# Nanobody variants against a putative endonuclease from Bacteroidota

The site on this putative endonuclease from Bacteroidota posed a mixed chemical problem. Nonpolar side chains from a helix, neighbouring strands and the N-terminus lay among acidic residues and exposed backbone. Covering nonpolar surface is generally favorable, but polar groups stripped of water need new partners.

Target sequence: MPYTVYILYSTKNEKIYIGFTSNLIERFKSHNYLSRESWTVRYRPWEVIYCEYFIDKADAMKRERALKSGQGRNWIHQKIIMEYHCIEFISA

Starting nanobody: QLQLVESGGGLVQPGGSLRLSCEASGFPVGWALTYWYRQAPGKQRELVAFIDPFGNIHYADSVKGRFTISRDNAKNTVYLQMNSLRPEDTAIYYCVTNRIRRFIPYEYWGKGTPVTVSS

The predicted pose of the binder on its target:
């Protein structure tokens, strides 16, 4: 699986989590079901609202850092949360 | 039914070409991440190439310049054009999609198509 930079949203708590992984399916299960000790446990359930894909880990890490910045978080609120909840949520 | 069907594998001599096809059913292929894995016997799986919903394309260094991934949304199909094939390209090639449906990530695999590069 390509390296995936992802954004989770907790609608109930109005929280955002930004991360990257080499396995989004397993990582999503960890955030929502399996982990007992992460910050994300407090704010379950989580929904995937955005993904970007990279072949190189370094590029994924650079993008994750950019999204975690003040500019990146503002972009998430203005473009992802306010206008769209998920790129694929309209598909059947 | 959500399905991926690969085709186009076979036996080819070194320097030859093959075109792999991955036809998706039950979802628009253009809305998913689609990628090719390959696995030779006794080796770890290797990511070969991917195309994402934004149309971004990436290749592993081992195939760059020889392989081309493309997508035809009208046929709901992703292709892997493999040129200048080498014996080390011998593997089972798998088409894989990752999509997000209703905020939940899903992964679908084809059954694989074998490619043998040998004199």
């Amino acid at each position: 699986m390509p390296y995936t930079v992802y954004i989770l949203y907790s609608t109930k708590n109005e929280k955002i989590y930004i991360g990257f992984t080499s396995n989004l399916i397993e990582r999503f299960k960890s955030h929502n079901y399996l982990s007992r000790e992460s910050w994300t446990v407090r704010y379950r359930p989580w929904e995937v609202i955005y993904c970007e894909y990279f072949i190189d880990k370094a590029d994924a890490m650079k993008r994750e850092r950019a999204l975690k910045s003040g500019q990146g978080r503002n972009w998430i609120h203005q473009k992802i949360i306010m206008e769209y909840h998920c790129i694929e949520f309209i598909s059947a | 039914q959500l399905q991926l069907v690969e085709s186009g594998g076979g036996l080819v001599q070194p320097g030859g070409s093959l075109r792999l096809s991955c036809e998706a059913s039950g979802f628009p292929v253009g809305w998913a991440l689609t990628y090719w894995y390959r696995q030779a016997p006794g080796k770890q799986r290797e990511l070969v190439a991917f195309i994402d919903p934004f149309g971004n394309i990436h290749y592993a260094d081992s195939v760059k310049g020889r392989f081309t991934i493309s997508r035809d949304n009208a046929k709901n199909t992703v292709y892997l054009q493999m040129n200048s094939l080498r014996p080390e390209d011998t593997a089972i090639y798998y088409c894989v999609t990752n999509r997000i449906r209703r905020f939940i990530p899903y992964e679908y695999w084809g059954k694989g198509t074998p490619v043998t590069v040998s004199s």

In the starting design, the binder's CDR3 loop lay against target helix residues L24, I25 and F28 and the strand around V48. CDR1, CDR2 and the nearby framework covered target M1, P2 and Y53 to I55. All structures and effects of changes were inferred by computational prediction, not measured. Each mutant was made from and compared with the working design, the best sequence up to that point.

## 1. I100V

The predicted outcome of I100V for engagement of the target was a loss. In CDR3, I100 had rested against target V48, and with valine the complex could not be modelled reliably. Valine is one carbon shorter and may have reached the strand less well.

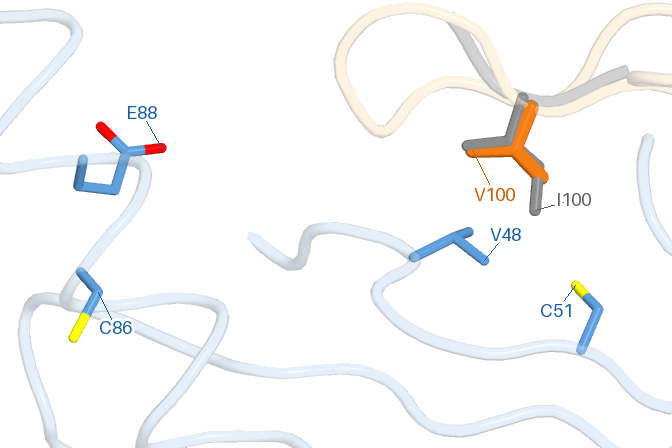
I100V near target V48, C51, C86 and E88, with the old side chain gray, the new one orange and target residues blue. Here and below, any dashes link polar atoms that lie close in one sampled model; a bond that most other predictions lack is treated as absent in the text.

## 2. Y35W+R101M+P105M

The affinity of Y35W+R101M+P105M was estimated to be far lower than that of the working design. In CDR1, Y35 had covered target M1 and P2. In CDR3, R101 had met target A92, and P105 had nestled among target L24, I25, F28 and V48. The mutant's placement was uncertain, and no single change could be blamed.

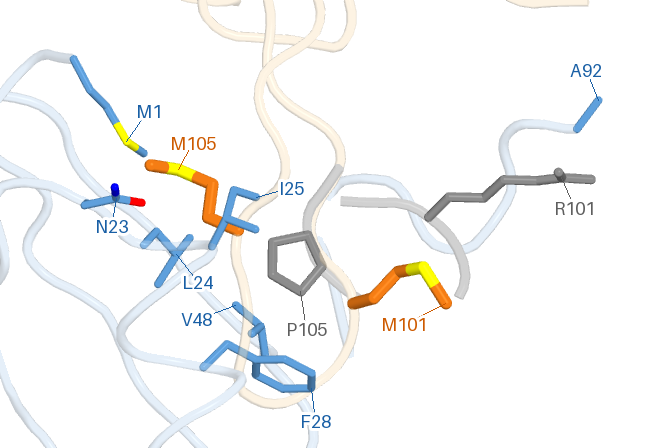
P105M and R101M, laid onto the earlier design's pose, with target residues including L24, I25, F28, V48 and A92.

## 3. L33Y+F54H+E107D

Relative to the working design, L33Y+F54H+E107D made the predicted interaction much weaker. Binder L33 (CDR1) had contacted target P2 and Y53, binder F54 (CDR2) target Y50, and binder E107 (CDR3) target I25. No dependable arrangement emerged. Added bulk at 33, greater polarity at 54 or shorter reach at 107 could each have contributed.

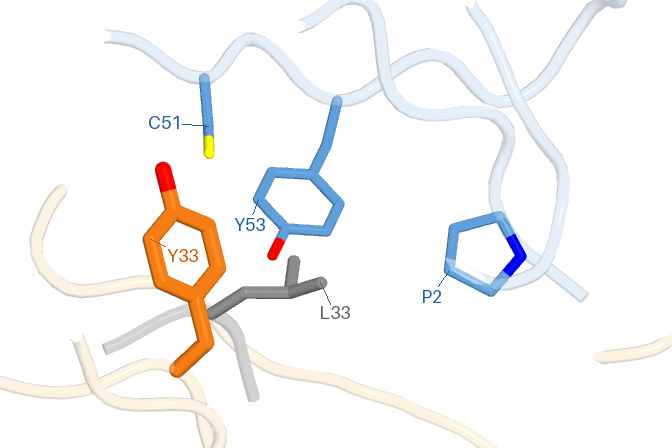
L33Y with target P2, C51 and Y53.

## 4. P105W

The computed outcome of P105W was a large loss of engagement. The compact proline had fitted between the target helix and target V48, whereas the mutant found no convincing position. The indole was probably too large for that space.

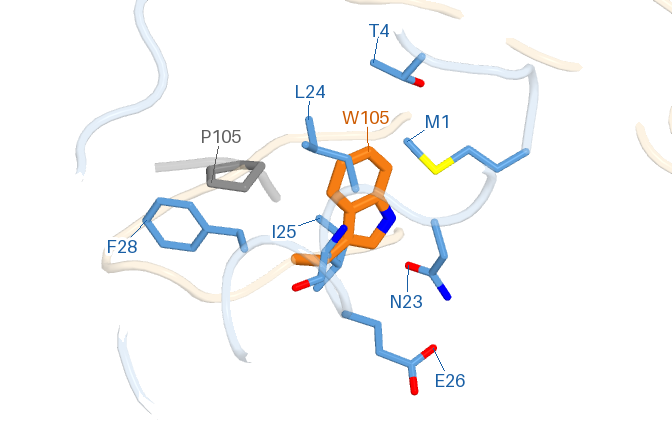
P105W, laid onto the earlier design's pose, with target residues including M1, L24, I25 and F28.

## 5. N98D

The N98D mutant's affinity was estimated to be far below that of the working design. N98 in CDR3 had lain against target M1, and the mutant's contacts could not be assigned with confidence. Aspartate is nearly the same size as asparagine, so the likely cost was a negative charge beside nonpolar surface.

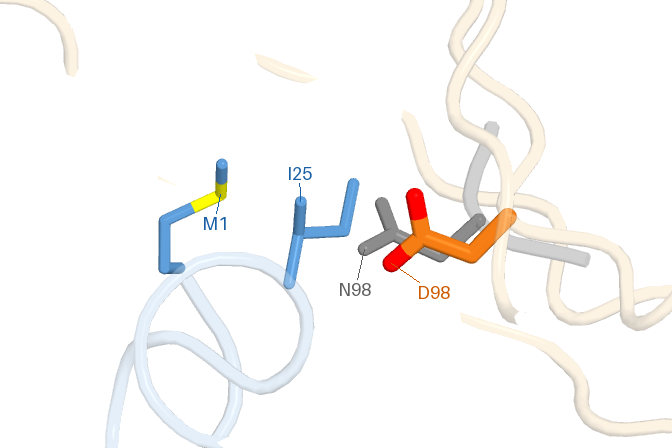
N98D with target M1 and I25.

## 6. D52L+R99P+I100F

D52L+R99P+I100F made the modelled interaction weaker than the working design's. D52 in CDR2 had leaned on target Y53. In CDR3, R99 had only grazed target S91 and A92, and I100 had met target V48. Without a trustworthy structure, the loss could not be traced to any one change. The starting sequence remained the working design.

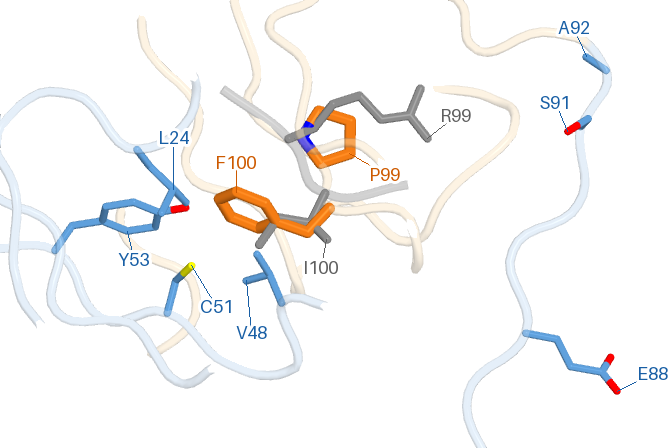
I100F and R99P with target residues including V48, C51, Y53, S91 and A92.

## 7. F103G

The predicted outcome of F103G was a large improvement in engagement. F103 in CDR3 had touched target E47, I49 and F89 while forming a backbone-to-backbone hydrogen bond with target V48. Glycine gave up the side-chain contacts but kept the bond. Elsewhere, binder W31 gained contact with target A92, and binder I100 with target I90.

Removing the ring, or gaining glycine's backbone freedom, may have let the loop settle against the strand with less strain. F103G entered the working design.

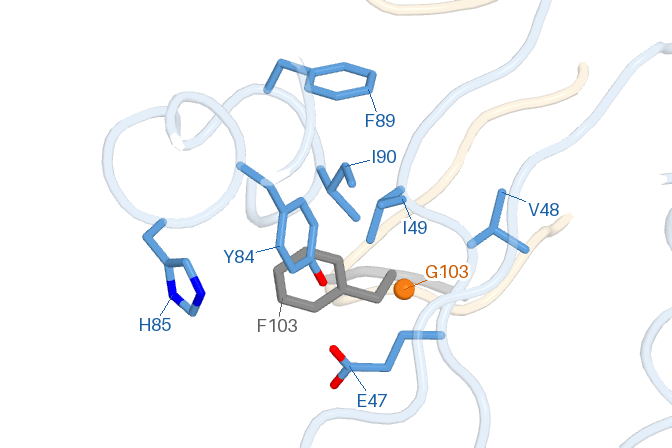
F103G with target residues including E47, V48, I49, F89 and I90.

## 8. I104R

The affinity of I104R was estimated to be lower than that of the working design. Arginine kept this CDR3 position's contact with target F28 and added a hydrogen bond to target Y33. However, binder I100 lost target I90, and binder W31 shifted from target A92 to I90. The new bond may not have repaid the cost of partly burying a charge.

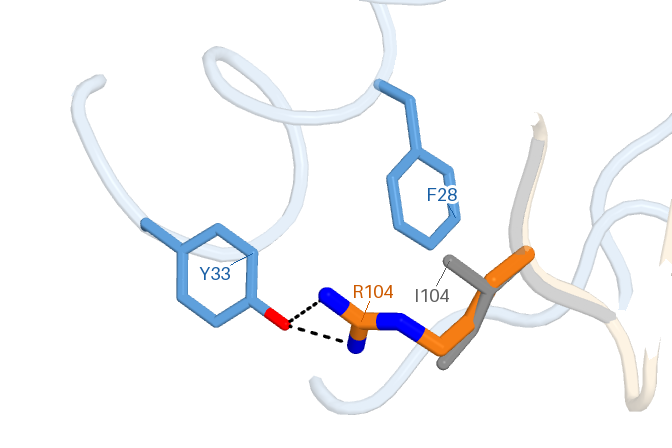
I104R with target F28 and Y33.

## 9. N98L

Relative to the working design, N98L made the predicted interaction stronger. By this stage binder N98 only skimmed target M1 and I25, whereas leucine sat firmly against both and reached target L24 and Y53. Together with the loss from aspartate, this suggested a hydrophobic recess best filled by a nonpolar side chain. N98L was carried forward.

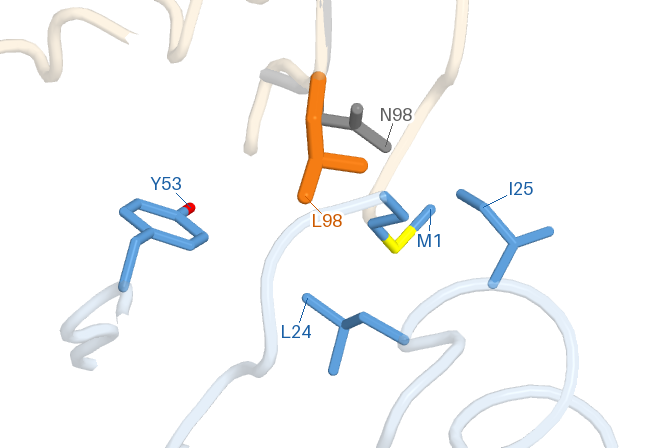
N98L with target M1, L24, I25 and Y53.

## 10. Y106V

The computed outcome of Y106V was essentially unchanged engagement. Tyrosine and valine alike only brushed target I25, so the ring at this CDR3 position appeared to contribute little. The working design kept Y106.

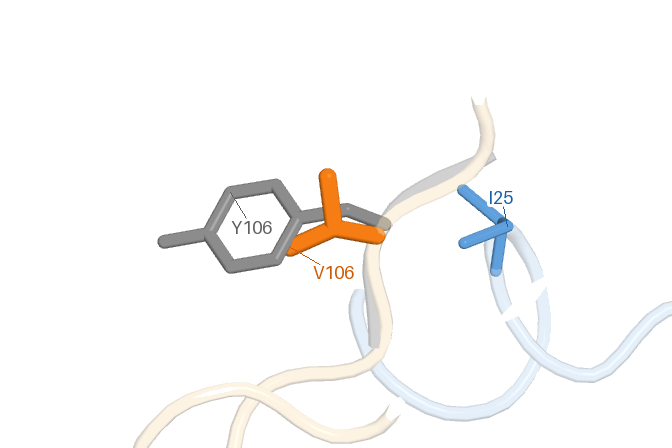
Y106V with target I25.

## 11. R101Y

The R101Y mutant's affinity was estimated to be close to that of the working design. Binder R101 no longer had a consistent partner on the target, and tyrosine found none either. Binder H58 lost its contact with target I55 at no evident cost. The change was not adopted from this mutant.

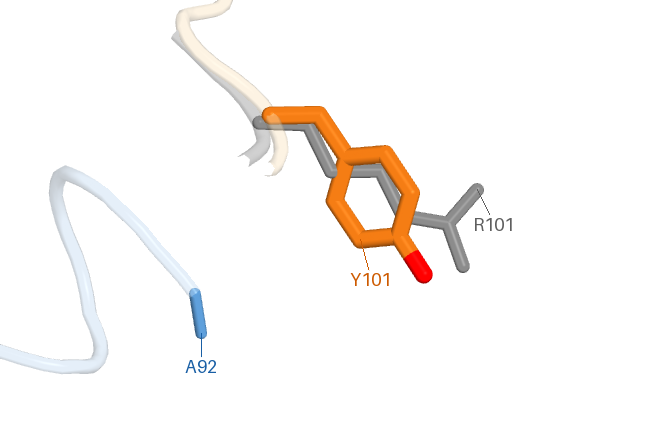
R101Y with target A92.

## 12. Y35H

Compared with the working design, Y35H made the modelled interaction weaker. Binder Y35 had spanned target M1 and P2, but histidine reached only P2. Framework residue Y37 picked up contact with target M1, apparently without making up the difference. The smaller, more polar ring was probably a poorer cover for the target's N-terminus.

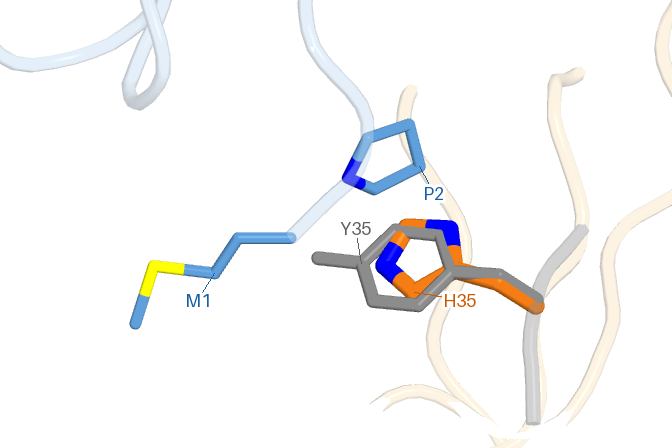
Y35H with target M1 and P2.

## 13. W31T+H58Q+R101Y

The predicted outcome of W31T+H58Q+R101Y was improved engagement. In CDR1, threonine gave up the contact W31 had made with target A92. In CDR2, glutamine stayed against target I55, as histidine had, and added a hydrogen bond to its backbone. Binder position 101 remained without a stable partner.

The new bond was a plausible source of the gain, and R101Y alone had been neutral, but neither H58Q nor W31T was tested separately. All three changes joined the working design.

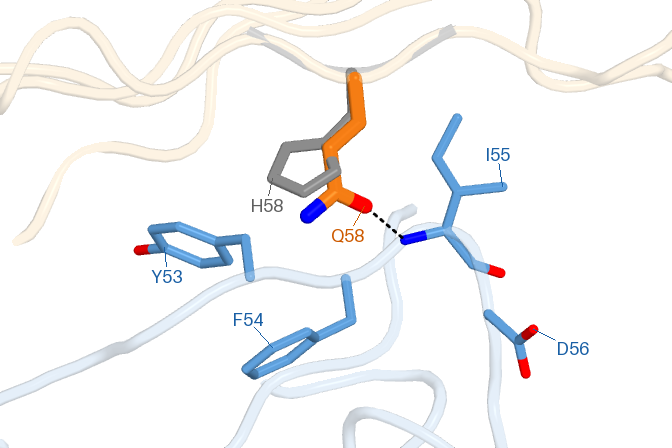
H58Q with target Y53, F54, I55 and D56.

## 14. F50L

The affinity of F50L was estimated to be similar to that of the working design. F50 in CDR2 had contacted target P2, Y53, F54 and I55, of which leucine retained P2 and I55. Binder Q58 gained a hydrogen bond to the backbone of target Y53, perhaps offsetting the lost packing. F50 stayed in the working design.

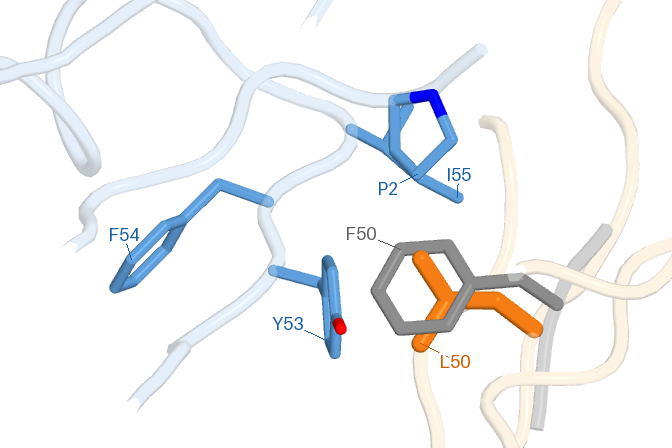
F50L with target P2, Y53, F54 and I55.

## 15. P105S

Relative to the working design, P105S made the predicted interaction much weaker. Of the proline's contacts with target L24, I25, F28 and V48, serine kept only L24. A small polar side chain probably left this hydrophobic patch poorly covered.

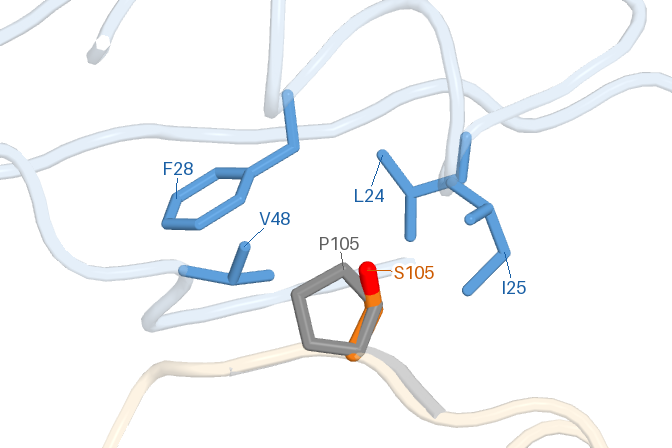
P105S with target L24, I25, F28 and V48.

## 16. P105V

The computed outcome of P105V was a loss of engagement, though a smaller one than with serine. Valine touched the same target residues as proline, so the contacts did not explain the result. Proline's ring may have fitted more closely or held CDR3 in a favorable shape, and it was retained.

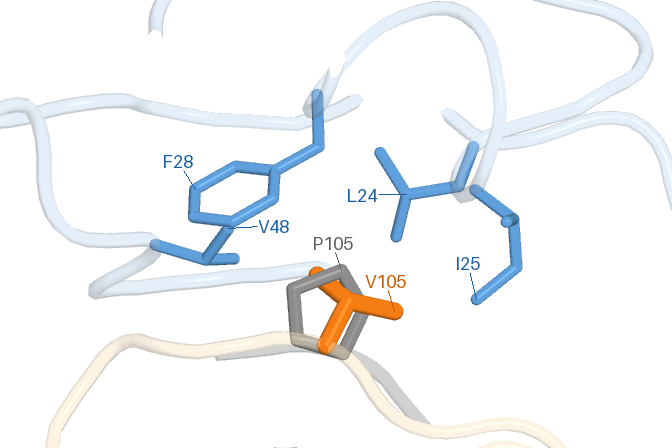
P105V with target L24, I25, F28 and V48.

## 17. Y106R

The Y106R mutant's affinity was estimated to be about level with that of the working design. Like tyrosine and valine, arginine made only glancing contact with target I25, consistent with a tolerant position at the rim of the interface. The change was not kept.

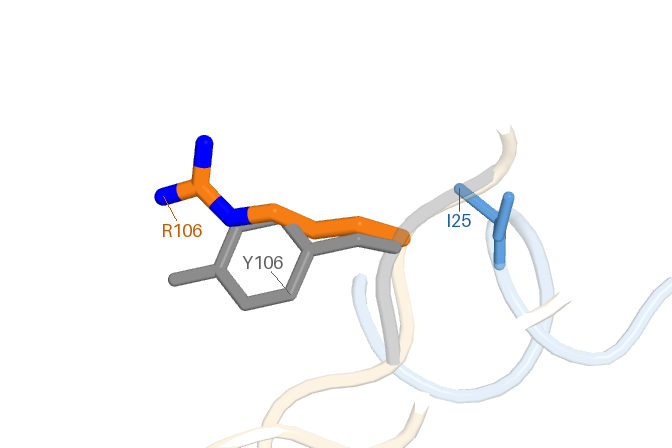
Y106R with target I25.

## The final design and what the target favored

The best design carried W31T+H58Q+N98L+R101Y+F103G. It was predicted to engage the target far better than the starting sequence, and its interface was modelled with confidence.

Final nanobody: QLQLVESGGGLVQPGGSLRLSCEASGFPVGTALTYWYRQAPGKQRELVAFIDPFGNIQYADSVKGRFTISRDNAKNTVYLQMNSLRPEDTAIYYCVTLRIYRGIPYEYWGKGTPVTVSS

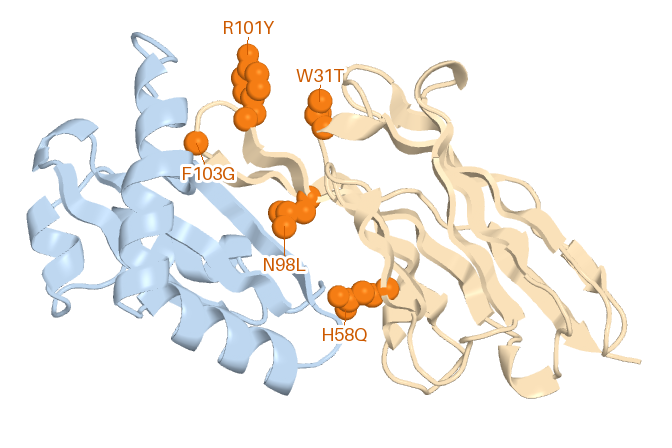
The whole final complex, with the target pale blue, the binder pale orange and the side chains that differ from the start as orange spheres.

The predictions favored a CDR3 with closely fitted nonpolar side chains: leucine at 98 against target M1, L24, I25 and Y53, isoleucine at 100 against target V48 and C51, isoleucine at 104 against target F28, and proline at 105 between helix and strand. At 103 they strongly preferred glycine to phenylalanine, with the backbone bond to target V48 preserved.

Outside CDR3, they favored tyrosine at 35 over target M1 and P2, beside the hydrogen bond from binder Y37 to the backbone of target M1. Either phenylalanine or leucine served at binder position 50. Glutamine at 58, bonded to the backbone of target I55, was supported only as part of a combination. Binder positions 101 and 106 tolerated the single changes tried.

The predictions disfavored aspartate at binder position 98, arginine at 104, smaller side chains at 35 and 100, and every tested replacement of P105. Overall, they favored keeping charge away from the target's hydrophobic patches and covering them with side chains sized to fit.